Client: What chemical problem does a nanobody face on the DUF7718 domain-containing protein from unclassified Elusimicrobiota?

Consultant: The site is largely helical and mixes acidic and basic side chains with a few hydrophobic ones. Covering a charged group strips away its water, a cost that a binder has to repay with suitable partners and a close fit.

Client: The target sequence, possibly one domain of the protein, is: MAIKEFLKKLGTLHKDRLRVKIETQKGKVKSFVIQYEAKIDEHWYQIVRYDCAHNYVHRDLIAPDGSKEKKPIFLSTLEQALLYAEQDLEDRWEWYREHFERRKKK

The starting nanobody is: EVKLVESGGGLVQPGGSLRLSCAASGSLSGFLFIGWYRQTPGKQRDLVADIDLYGNPDYGDSVKGRFTISRDNTKNTVYLQMNSLKPEDTAVYYCYGLGFGRNKYWGQGTQVTVSS

Predicted structure:
Amino acid sequence: MAIKEFLKKLGTLHKDRLRVKIETQKGKVKSFVIQYEAKIDEHWYQIVRYDCAHNYVHRDLIAPDGSKEKKPIFLSTLEQALLYAEQDLEDRWEWYREHFERRKKK
Amino acid sequence: EVKLVESGGGLVQPGGSLRLSCAASGSLSGFLFIGWYRQTPGKQRDLVADIDLYGNPDYGDSVKGRFTISRDNTKNTVYLQMNSLKPEDTAVYYCYGLGFGRNKYWGQGTQVTVSS
Repeated sequence: MAIKEFLKKLGTLHKDRLRVKIETQKGKVKSFVIQYEAKIDEHWYQIVRYDCAHNYVHRDLIAPDGSKEKKPIFLSTLEQALLYAEQDLEDRWEWYREHFERRKKK
Repeated sequence: EVKLVESGGGLVQPGGSLRLSCAASGSLSGFLFIGWYRQTPGKQRDLVADIDLYGNPDYGDSVKGRFTISRDNTKNTVYLQMNSLKPEDTAVYYCYGLGFGRNKYWGQGTQVTVSS
């Protein structure tokens, strides 16, 4: 069992990041967590999380009140799911941030 | 060079239905996500719905339960079925595709107007 954990900066303002944890065994992905976090009003918030909890891959949209909307992701391998999650968050993090901020103001 | 062409916009009464089509000039398998954004004057484009290459849809909060996105890989076309339309749905609807390698594609837009 090998564990790789790191933060990846998004954008240029140091207010957006991915938190990544990948567990491998015998060269295969056994589990992962990828979480988009944003600094808003000097506090870090969890905005979007992908993980393998409950024996399936899902995306959690995390509202400012802490409630979560889960979307299952049906892919044939955990490696494909990891790639999917990375590309989604790397390409759409600004949209997720704006959506969260609109809900926070409401 | 993939091009996205929308059709199906128009004027409809409240409570009515429309079906938008987005025809891609290439294979839909080239898109990680493809779908629809909409924009009213003076506002940012907002996600209406998209669908990934595996058929997993995503919907904006204001359209859940009323709109359905689907794809036809043999026609390289994505459809947005819009039911129970409201005046707030009035906007320009843009087809949007995210290709692998961060390539982004936008259609020209089609106007949807919901008015009595």

Consultant: Residues are numbered sequentially along each chain, without an antibody numbering scheme. Every structure and binding effect here comes from evaluating computer-generated interfaces, not from measurement.

Client: Does mutating the binder's Arg102 to Tyr, in CDR3, weaken or strengthen binding?

Consultant: It weakens predicted binding, so the starting design stays. The mutation swaps a positive charge for an aromatic ring, but neither version settles into a reliable position on the target, so contacts cannot explain the difference.

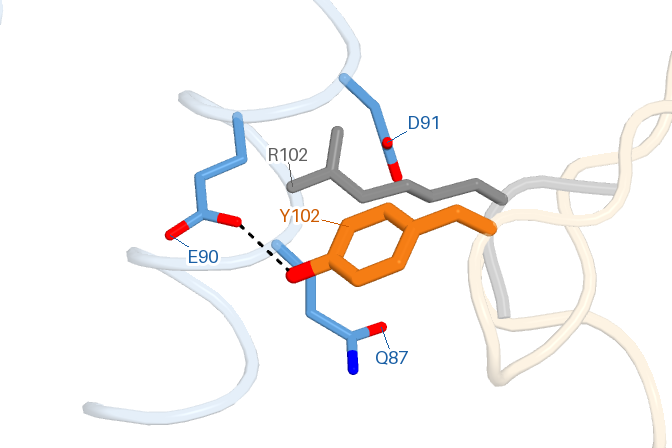
Binder Arg102 to Tyr, with the old side chain gray, the new one orange, and target Gln87, Glu90 and Asp91 blue. Dashes in these pictures mark polar contacts in a single prediction; the text counts only contacts that most of the models share.

Client: If the Tyr96 to Arg variant were made, also in CDR3, would it lose grip?

Consultant: No, its predicted grip tightens, making it the best design so far. The Tyr version has no dependable placement, whereas Arg96 forms a salt bridge with the target's Asp91. That charge pair, which Tyr cannot supply, probably helps fix the nanobody in place.

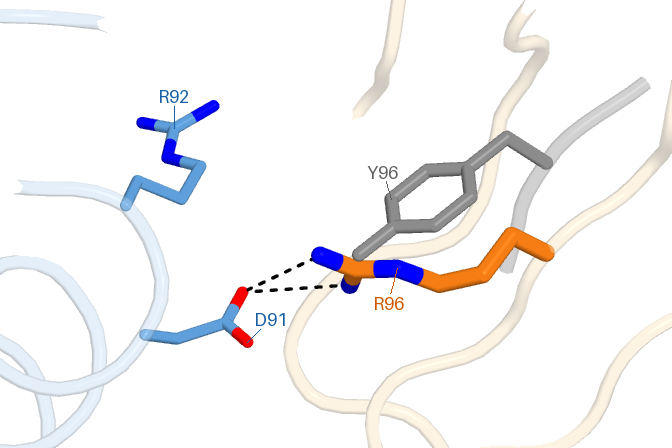
Binder Tyr96 to Arg, with target Asp91 and Arg92.

Client: For Tyr59 to Met in CDR2 with Leu98 to Arg in CDR3, which way does binding move?

Consultant: The predictions show little movement, and neither mutation is kept. Tyr and Met alike only graze the target's Trp95. Arg98 lies against the target's Asp91, as Leu does, and adds a salt bridge. Since Arg96 already pairs with that acid, a further partner may offer little.

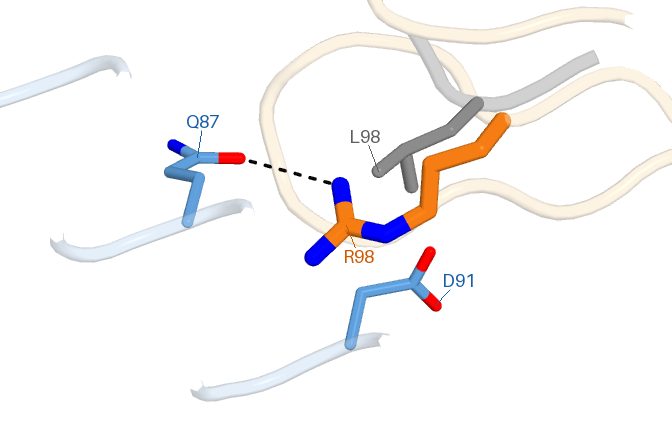
Binder Leu98 to Arg, with target Gln87 and Asp91.

Client: With Asp50 to Thr and Asn56 to Leu, both in CDR2, is the complex more or less stable?

Consultant: More stable in the model, and both carry forward. Thr50 replaces a salt bridge to the target's Arg92 with a hydrogen bond. Leu56 gives up Asn's packing and backbone hydrogen bond with target Lys71 and just brushes Pro72 and Ile73. Meanwhile, binder Leu53 gains packing on target Leu75 and Tyr84, and binder Leu98 on Gln87. Better overall seating may outweigh the lost polar contacts, though neither mutation can be credited alone.

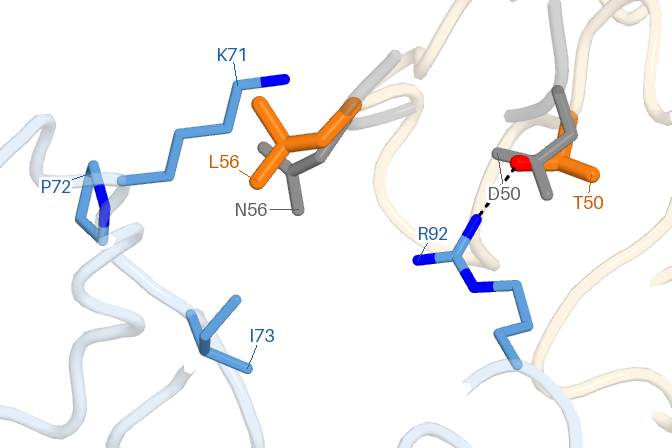
Binder Asp50 to Thr and Asn56 to Leu, with target Lys71, Pro72, Ile73 and Arg92.

Client: Should Arg102 to Gly go into an affinity-maturation round?

Consultant: No; it is predicted to undermine binding. Although close to the target's like-charged Lys8, the binder's Arg102 forms salt bridges with Glu86 and Glu90, rests on Gln87 and makes a backbone hydrogen bond to it. Gly keeps only a faint touch on Gln87, so the acidic pair loses its partner.

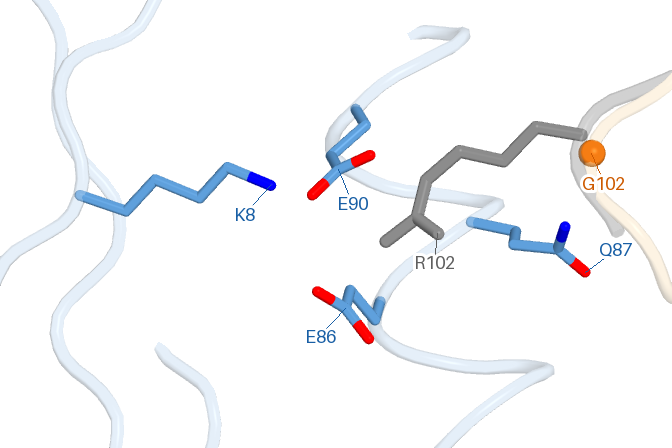
Binder Arg102 to Gly, with target Lys8, Glu86, Gln87 and Glu90.

Client: What consequence does Arg102 to Lys have?

Consultant: Hardly any for predicted binding, and Arg stays. Lys still sits near the target's Lys8 and bridges to Glu90, but drops the Glu86 and Gln87 contacts. A long, positive side chain reaching this acidic patch seems to matter more than the exact set of contacts.

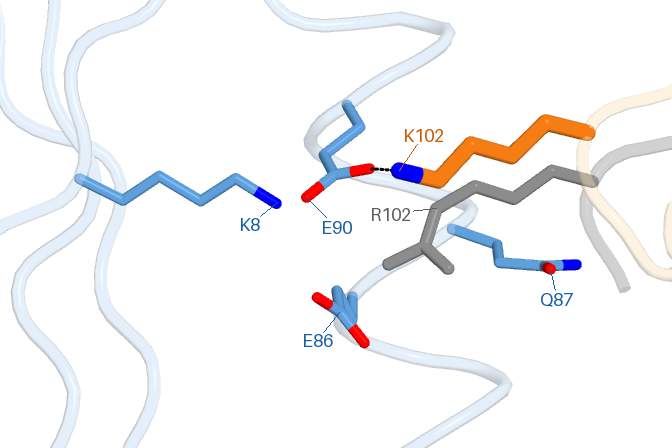
Binder Arg102 to Lys, with target Lys8, Glu86, Gln87 and Glu90.

Client: Does Phe100 to Trp, in CDR3, weaken or strengthen binding?

Consultant: It strengthens computed binding and joins the best design so far. Phe packs against the target's Leu83, while Trp makes a backbone hydrogen bond to Gln87. Binder Leu32 loses its packing on target Tyr84, and binder Leu53 on Leu75. The larger ring may reseat the loop favorably, but these contacts only partly explain the gain.

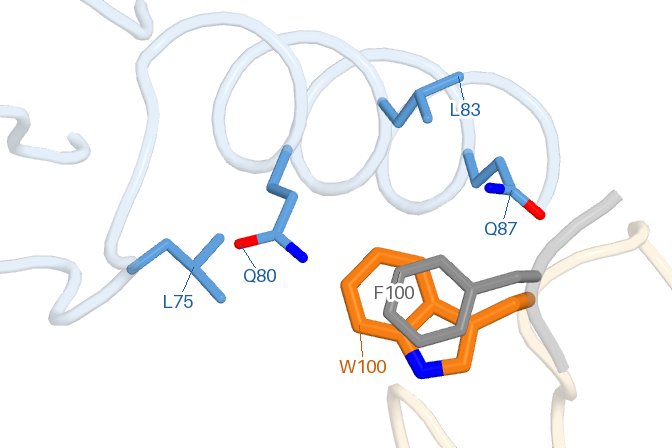
Binder Phe100 to Trp, with target Leu75, Gln80, Leu83 and Gln87.

Client: Would the Trp100 to Tyr variant lose grip?

Consultant: Yes, its modelled grip loosens, so Trp stays. Tyr behaves like Phe, leaning on the target's Leu83 without the backbone hydrogen bond to Gln87. Both single rings fall short, which suggests that Trp's size and shape count.

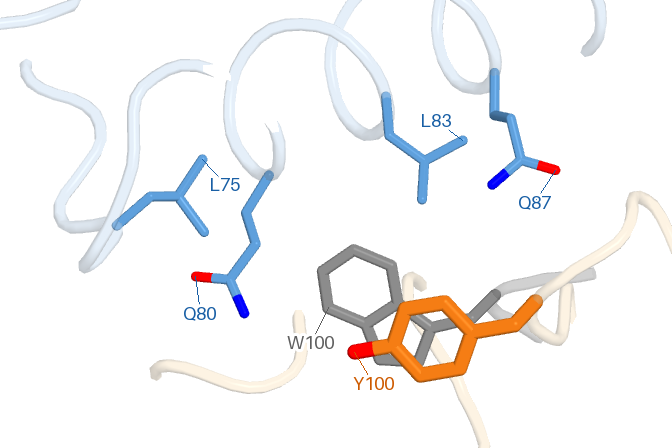
Binder Trp100 to Tyr, with target Leu75, Gln80, Leu83 and Gln87.

Client: Which direction does binding take with Tyr54 to Val, in CDR2, plus Arg96 to Asn?

Consultant: Sharply downward in the predictions, and both are dropped. Tyr54 packs on the target's Phe74 and Leu75 and hydrogen-bonds to the Phe74 backbone; Val only skims them. Asn96 loses the bridge to target Asp91 and finds no lasting contact. The binder's Arg102 switches from Glu86 to Asp91, and new contacts from binder Asp61 to His99 and Gly99 to Gln87 don't compensate. Losing Arg96 is a plausible cause, given its earlier benefit, but the two effects aren't separated.

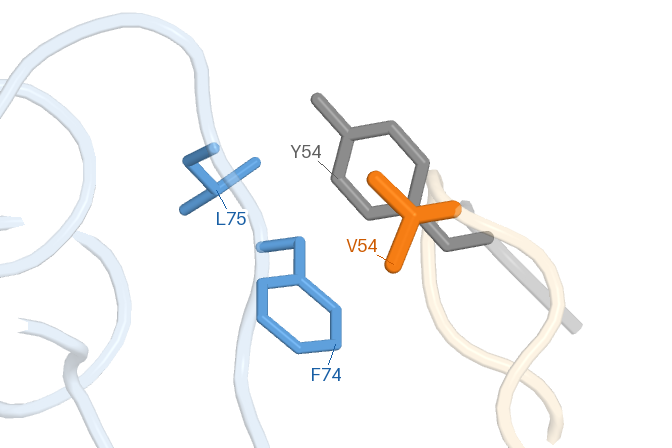
Binder Tyr54 to Val, with target Phe74 and Leu75.

Client: If Arg102 to His went in, would the complex be more or less stable?

Consultant: Less stable, as modelled, so Arg remains. His rests against the target's Gln87 and Glu90 and hydrogen-bonds to Asp91, but bridges to neither glutamate. Binder Arg96 and Leu98 both lose hold of Asp91, while Leu98 picks up target Arg92 and binder Gly99 bonds to Gln87. Shorter and mostly neutral, His seems unable to stand in for a positive charge.

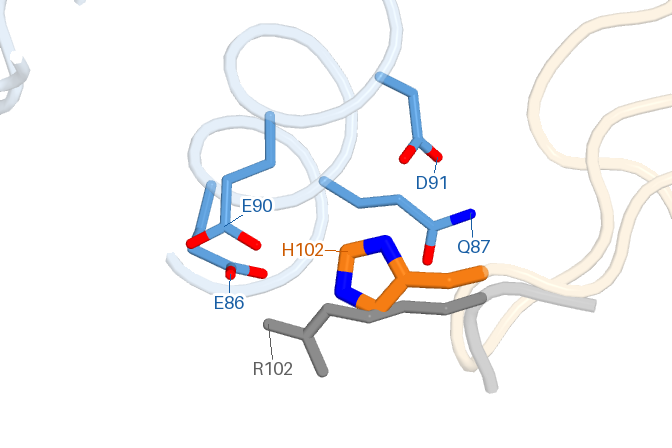
Binder Arg102 to His, with target Glu86, Gln87, Glu90 and Asp91.

Client: Does Thr50 to Tyr belong in affinity maturation?

Consultant: No; it is expected to hurt binding. Tyr trades Thr's hydrogen bond with the target's Arg92 for packing on it and a hydrogen bond to Asp91. Binder Leu32 and Trp100 gain some packing, but binder Phe33 comes off Arg92, and Pro57 loses its backbone hydrogen bond to target Lys71. The ring probably crowds a spot suited to something small.

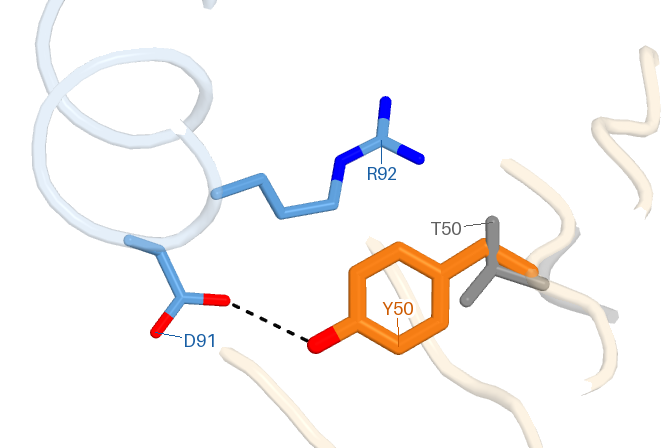
Binder Thr50 to Tyr, with target Asp91 and Arg92.

Client: What does Leu53 to Phe, in CDR2, do to binding?

Consultant: Predicted binding becomes weaker, and Leu is retained. Leu53 sits against the target's Tyr84, whereas Phe leaves it and scarcely reaches Leu75. Binder Leu32 takes up contact with Tyr84, yet the loss stands. A flat, rigid ring apparently fits here less well than a branched chain.

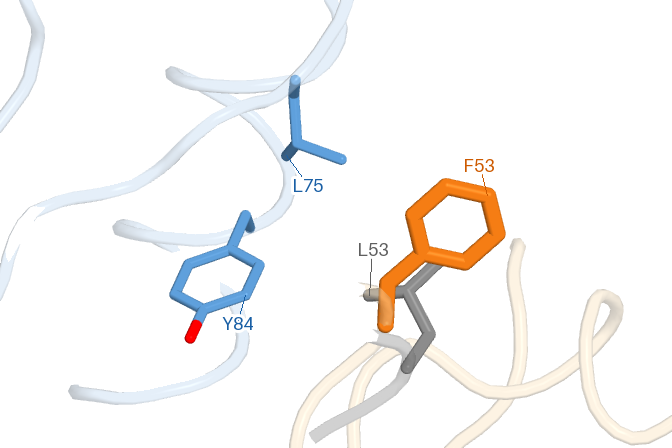
Binder Leu53 to Phe, with target Leu75 and Tyr84.

Client: Does Leu32 to Asn, in CDR1, together with Leu53 to Tyr weaken or strengthen binding?

Consultant: It greatly weakens predicted binding, and neither is kept. The leucines pack on the target's Gln87 and Tyr84, respectively; with both replaced, the nanobody has no convincing placement. Removing two aliphatic supports may be the reason, though each mutation's share is unknown.

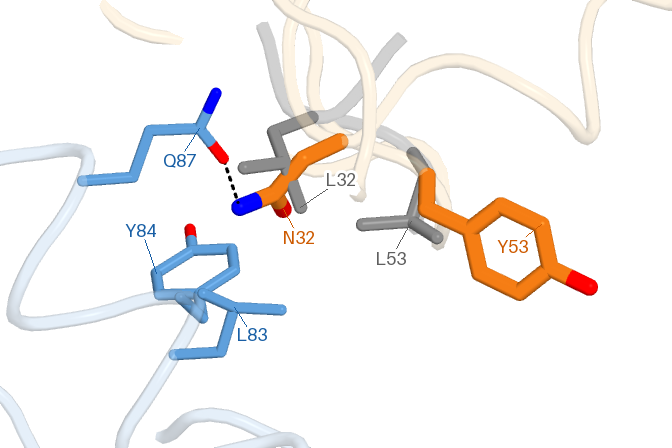
Binder Leu32 to Asn and Leu53 to Tyr, with target Leu83, Tyr84 and Gln87.

Client: Would a variant with Leu32 to Ile and Tyr54 to Gly lose grip?

Consultant: No, its computed grip tightens, and it becomes the best design so far. Ile32 keeps Leu's contact with the target's Gln87 and adds Tyr84. Gly54 gives up Tyr's hold on target Phe74 and Leu75. Binder Leu53 moves from Tyr84 to Leu75, Trp100 gains packing on Gln80, and binder Asp61 forms a salt bridge with the target's own Arg102. The pair seems to let neighbors settle better, and in this combination the Tyr54 contacts are dispensable.

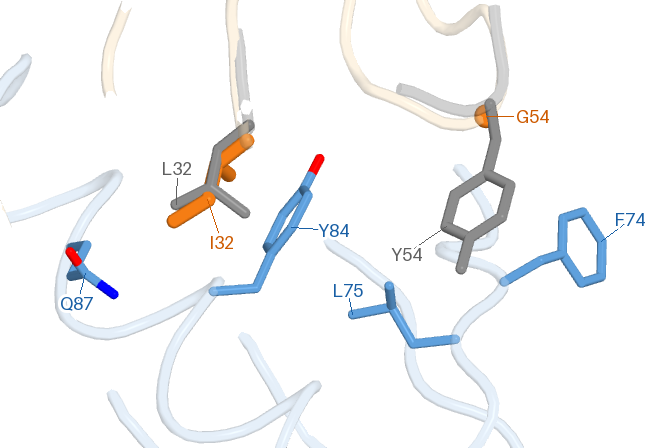
Binder Leu32 to Ile and Tyr54 to Gly, with target Phe74, Leu75, Tyr84 and Gln87.

Client: Which way does binding go with the binder's Trp100 to Asn and Arg102 to Lys?

Consultant: Steeply downward, by prediction, so both are set aside. Trp100 now covers the target's Leu75, Gln80, Leu83 and Tyr84, while binder Arg102 pairs with Glu86 and Glu90, and both bond to Gln87. The variant has no trustworthy placement. Lys alone made little difference in an earlier design, so losing Trp's broad surface is the likelier cause.

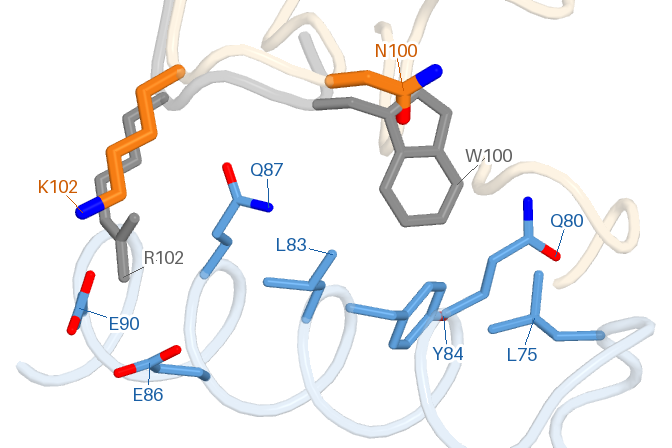
Binder Trp100 to Asn and Arg102 to Lys, laid onto the earlier design's pose, with target Leu75, Gln80, Leu83, Tyr84, Glu86, Gln87 and Glu90.

Client: Would Leu98 to Tyr make the complex more or less stable?

Consultant: Much less stable in the model, so Leu stays. Leu lies against the target's Gln87 and Asp91, and Tyr keeps only Asp91. Binder Phe33 also parts from target Arg92, and Trp100 from Tyr84. A rigid ring may push its neighbors out of place, where the flexible Arg appeared tolerable.

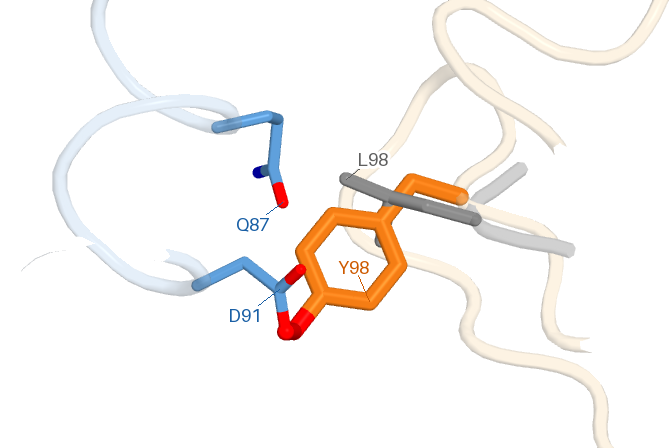
Binder Leu98 to Tyr, with target Gln87 and Asp91.

Client: Should Thr50 to Val with Leu56 to Phe go into affinity maturation?

Consultant: It's optional; predicted binding is about the same, and the pair isn't carried forward. Val lacks Thr's hydroxyl and loses the hydrogen bond to the target's Arg92. Leu56 by now rests on target Lys71, and Phe extends that to Pro72 and Phe74. Binder Phe33 loses packing on Arg92, and Asp58 on Trp95. Gains and losses may cancel.

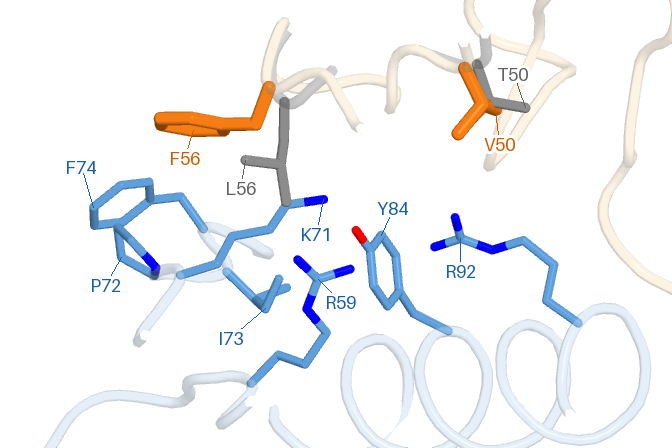
Binder Thr50 to Val and Leu56 to Phe, with target Arg59, Lys71, Pro72, Ile73, Phe74, Tyr84 and Arg92.

Client: What follows from Ile32 to Met plus Leu98 to Ile?

Consultant: Predicted binding becomes far weaker, and neither stays. Both keep their target partners: Tyr84 and Gln87 for position 32, Gln87 and Asp91 for 98. However, binder Trp100 loses Tyr84, and binder Arg102 moves away from Lys8 and loses its backbone hydrogen bond to Gln87. Altered side-chain shapes may shift CDR3, though the contacts hardly account for so large a drop.

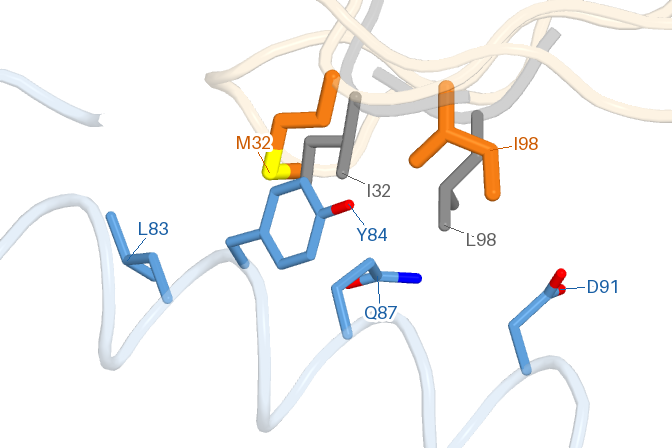
Binder Ile32 to Met and Leu98 to Ile, with target Leu83, Tyr84, Gln87 and Asp91.

Client: Does Pro57 to Ile, in CDR2, weaken or strengthen binding?

Consultant: It weakens modelled binding severely, so Pro remains. Pro only grazes the target's Lys71, and Ile makes no lasting contact, yet binder Lys104 loses its salt bridge to target Asp91. Proline restricts the backbone, so it may hold a loop shape that the wider interface depends on.

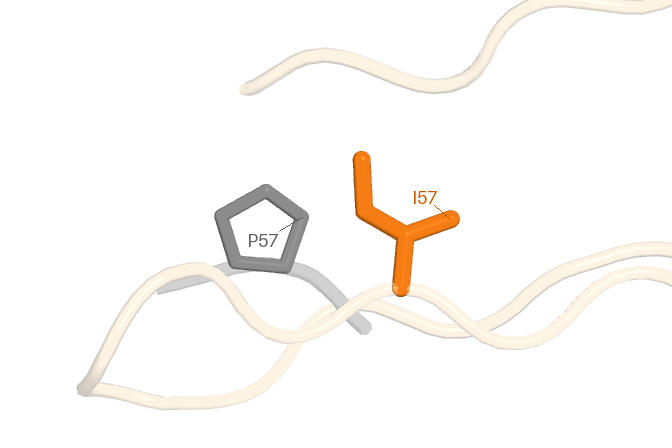
Binder Pro57 to Ile, with no target residue close enough to be drawn.

Client: Which design comes out best overall?

Consultant: The one carrying Leu32 to Ile, Asp50 to Thr, Tyr54 to Gly, Asn56 to Leu, Tyr96 to Arg and Phe100 to Trp. It is predicted to bind far better than the start, with a confidently modelled interface.

Its sequence is: EVKLVESGGGLVQPGGSLRLSCAASGSLSGFIFIGWYRQTPGKQRDLVATIDLGGLPDYGDSVKGRFTISRDNTKNTVYLQMNSLKPEDTAVYYCRGLGWGRNKYWGQGTQVTVSS

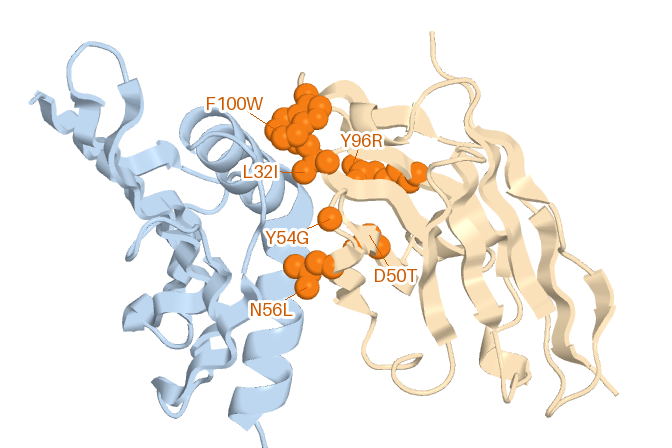
The final complex, with the target pale blue, the binder pale orange and side chains that differ from the start as orange spheres.

Client: So what does this target want from a binder?

Consultant: The predictions favor positive charge facing its acids: Arg96 and Lys104 at the target's Asp91, and Arg or Lys at binder position 102 near Glu86 and Glu90. They favor Trp100 across the target's Leu75, Gln80, Leu83 and Tyr84, supported by the aliphatic Ile32, Leu53 and Leu98, along with a small residue at 50 and Pro at 57.

The model also places binder Phe33 and Asp52 against target Tyr84, Leu47 against Trp95, Asp58 with Arg59 and Arg92, and Asp61 with His99 and the target's Arg102, though none of these is varied.

The changes to avoid, by these predictions, are aromatic rings at binder positions 50, 53 and 98, smaller residues at 100, loss of charge at 96 or 102, and replacement of Pro57. Even mild hydrophobic swaps at 32 and 98 together call for caution.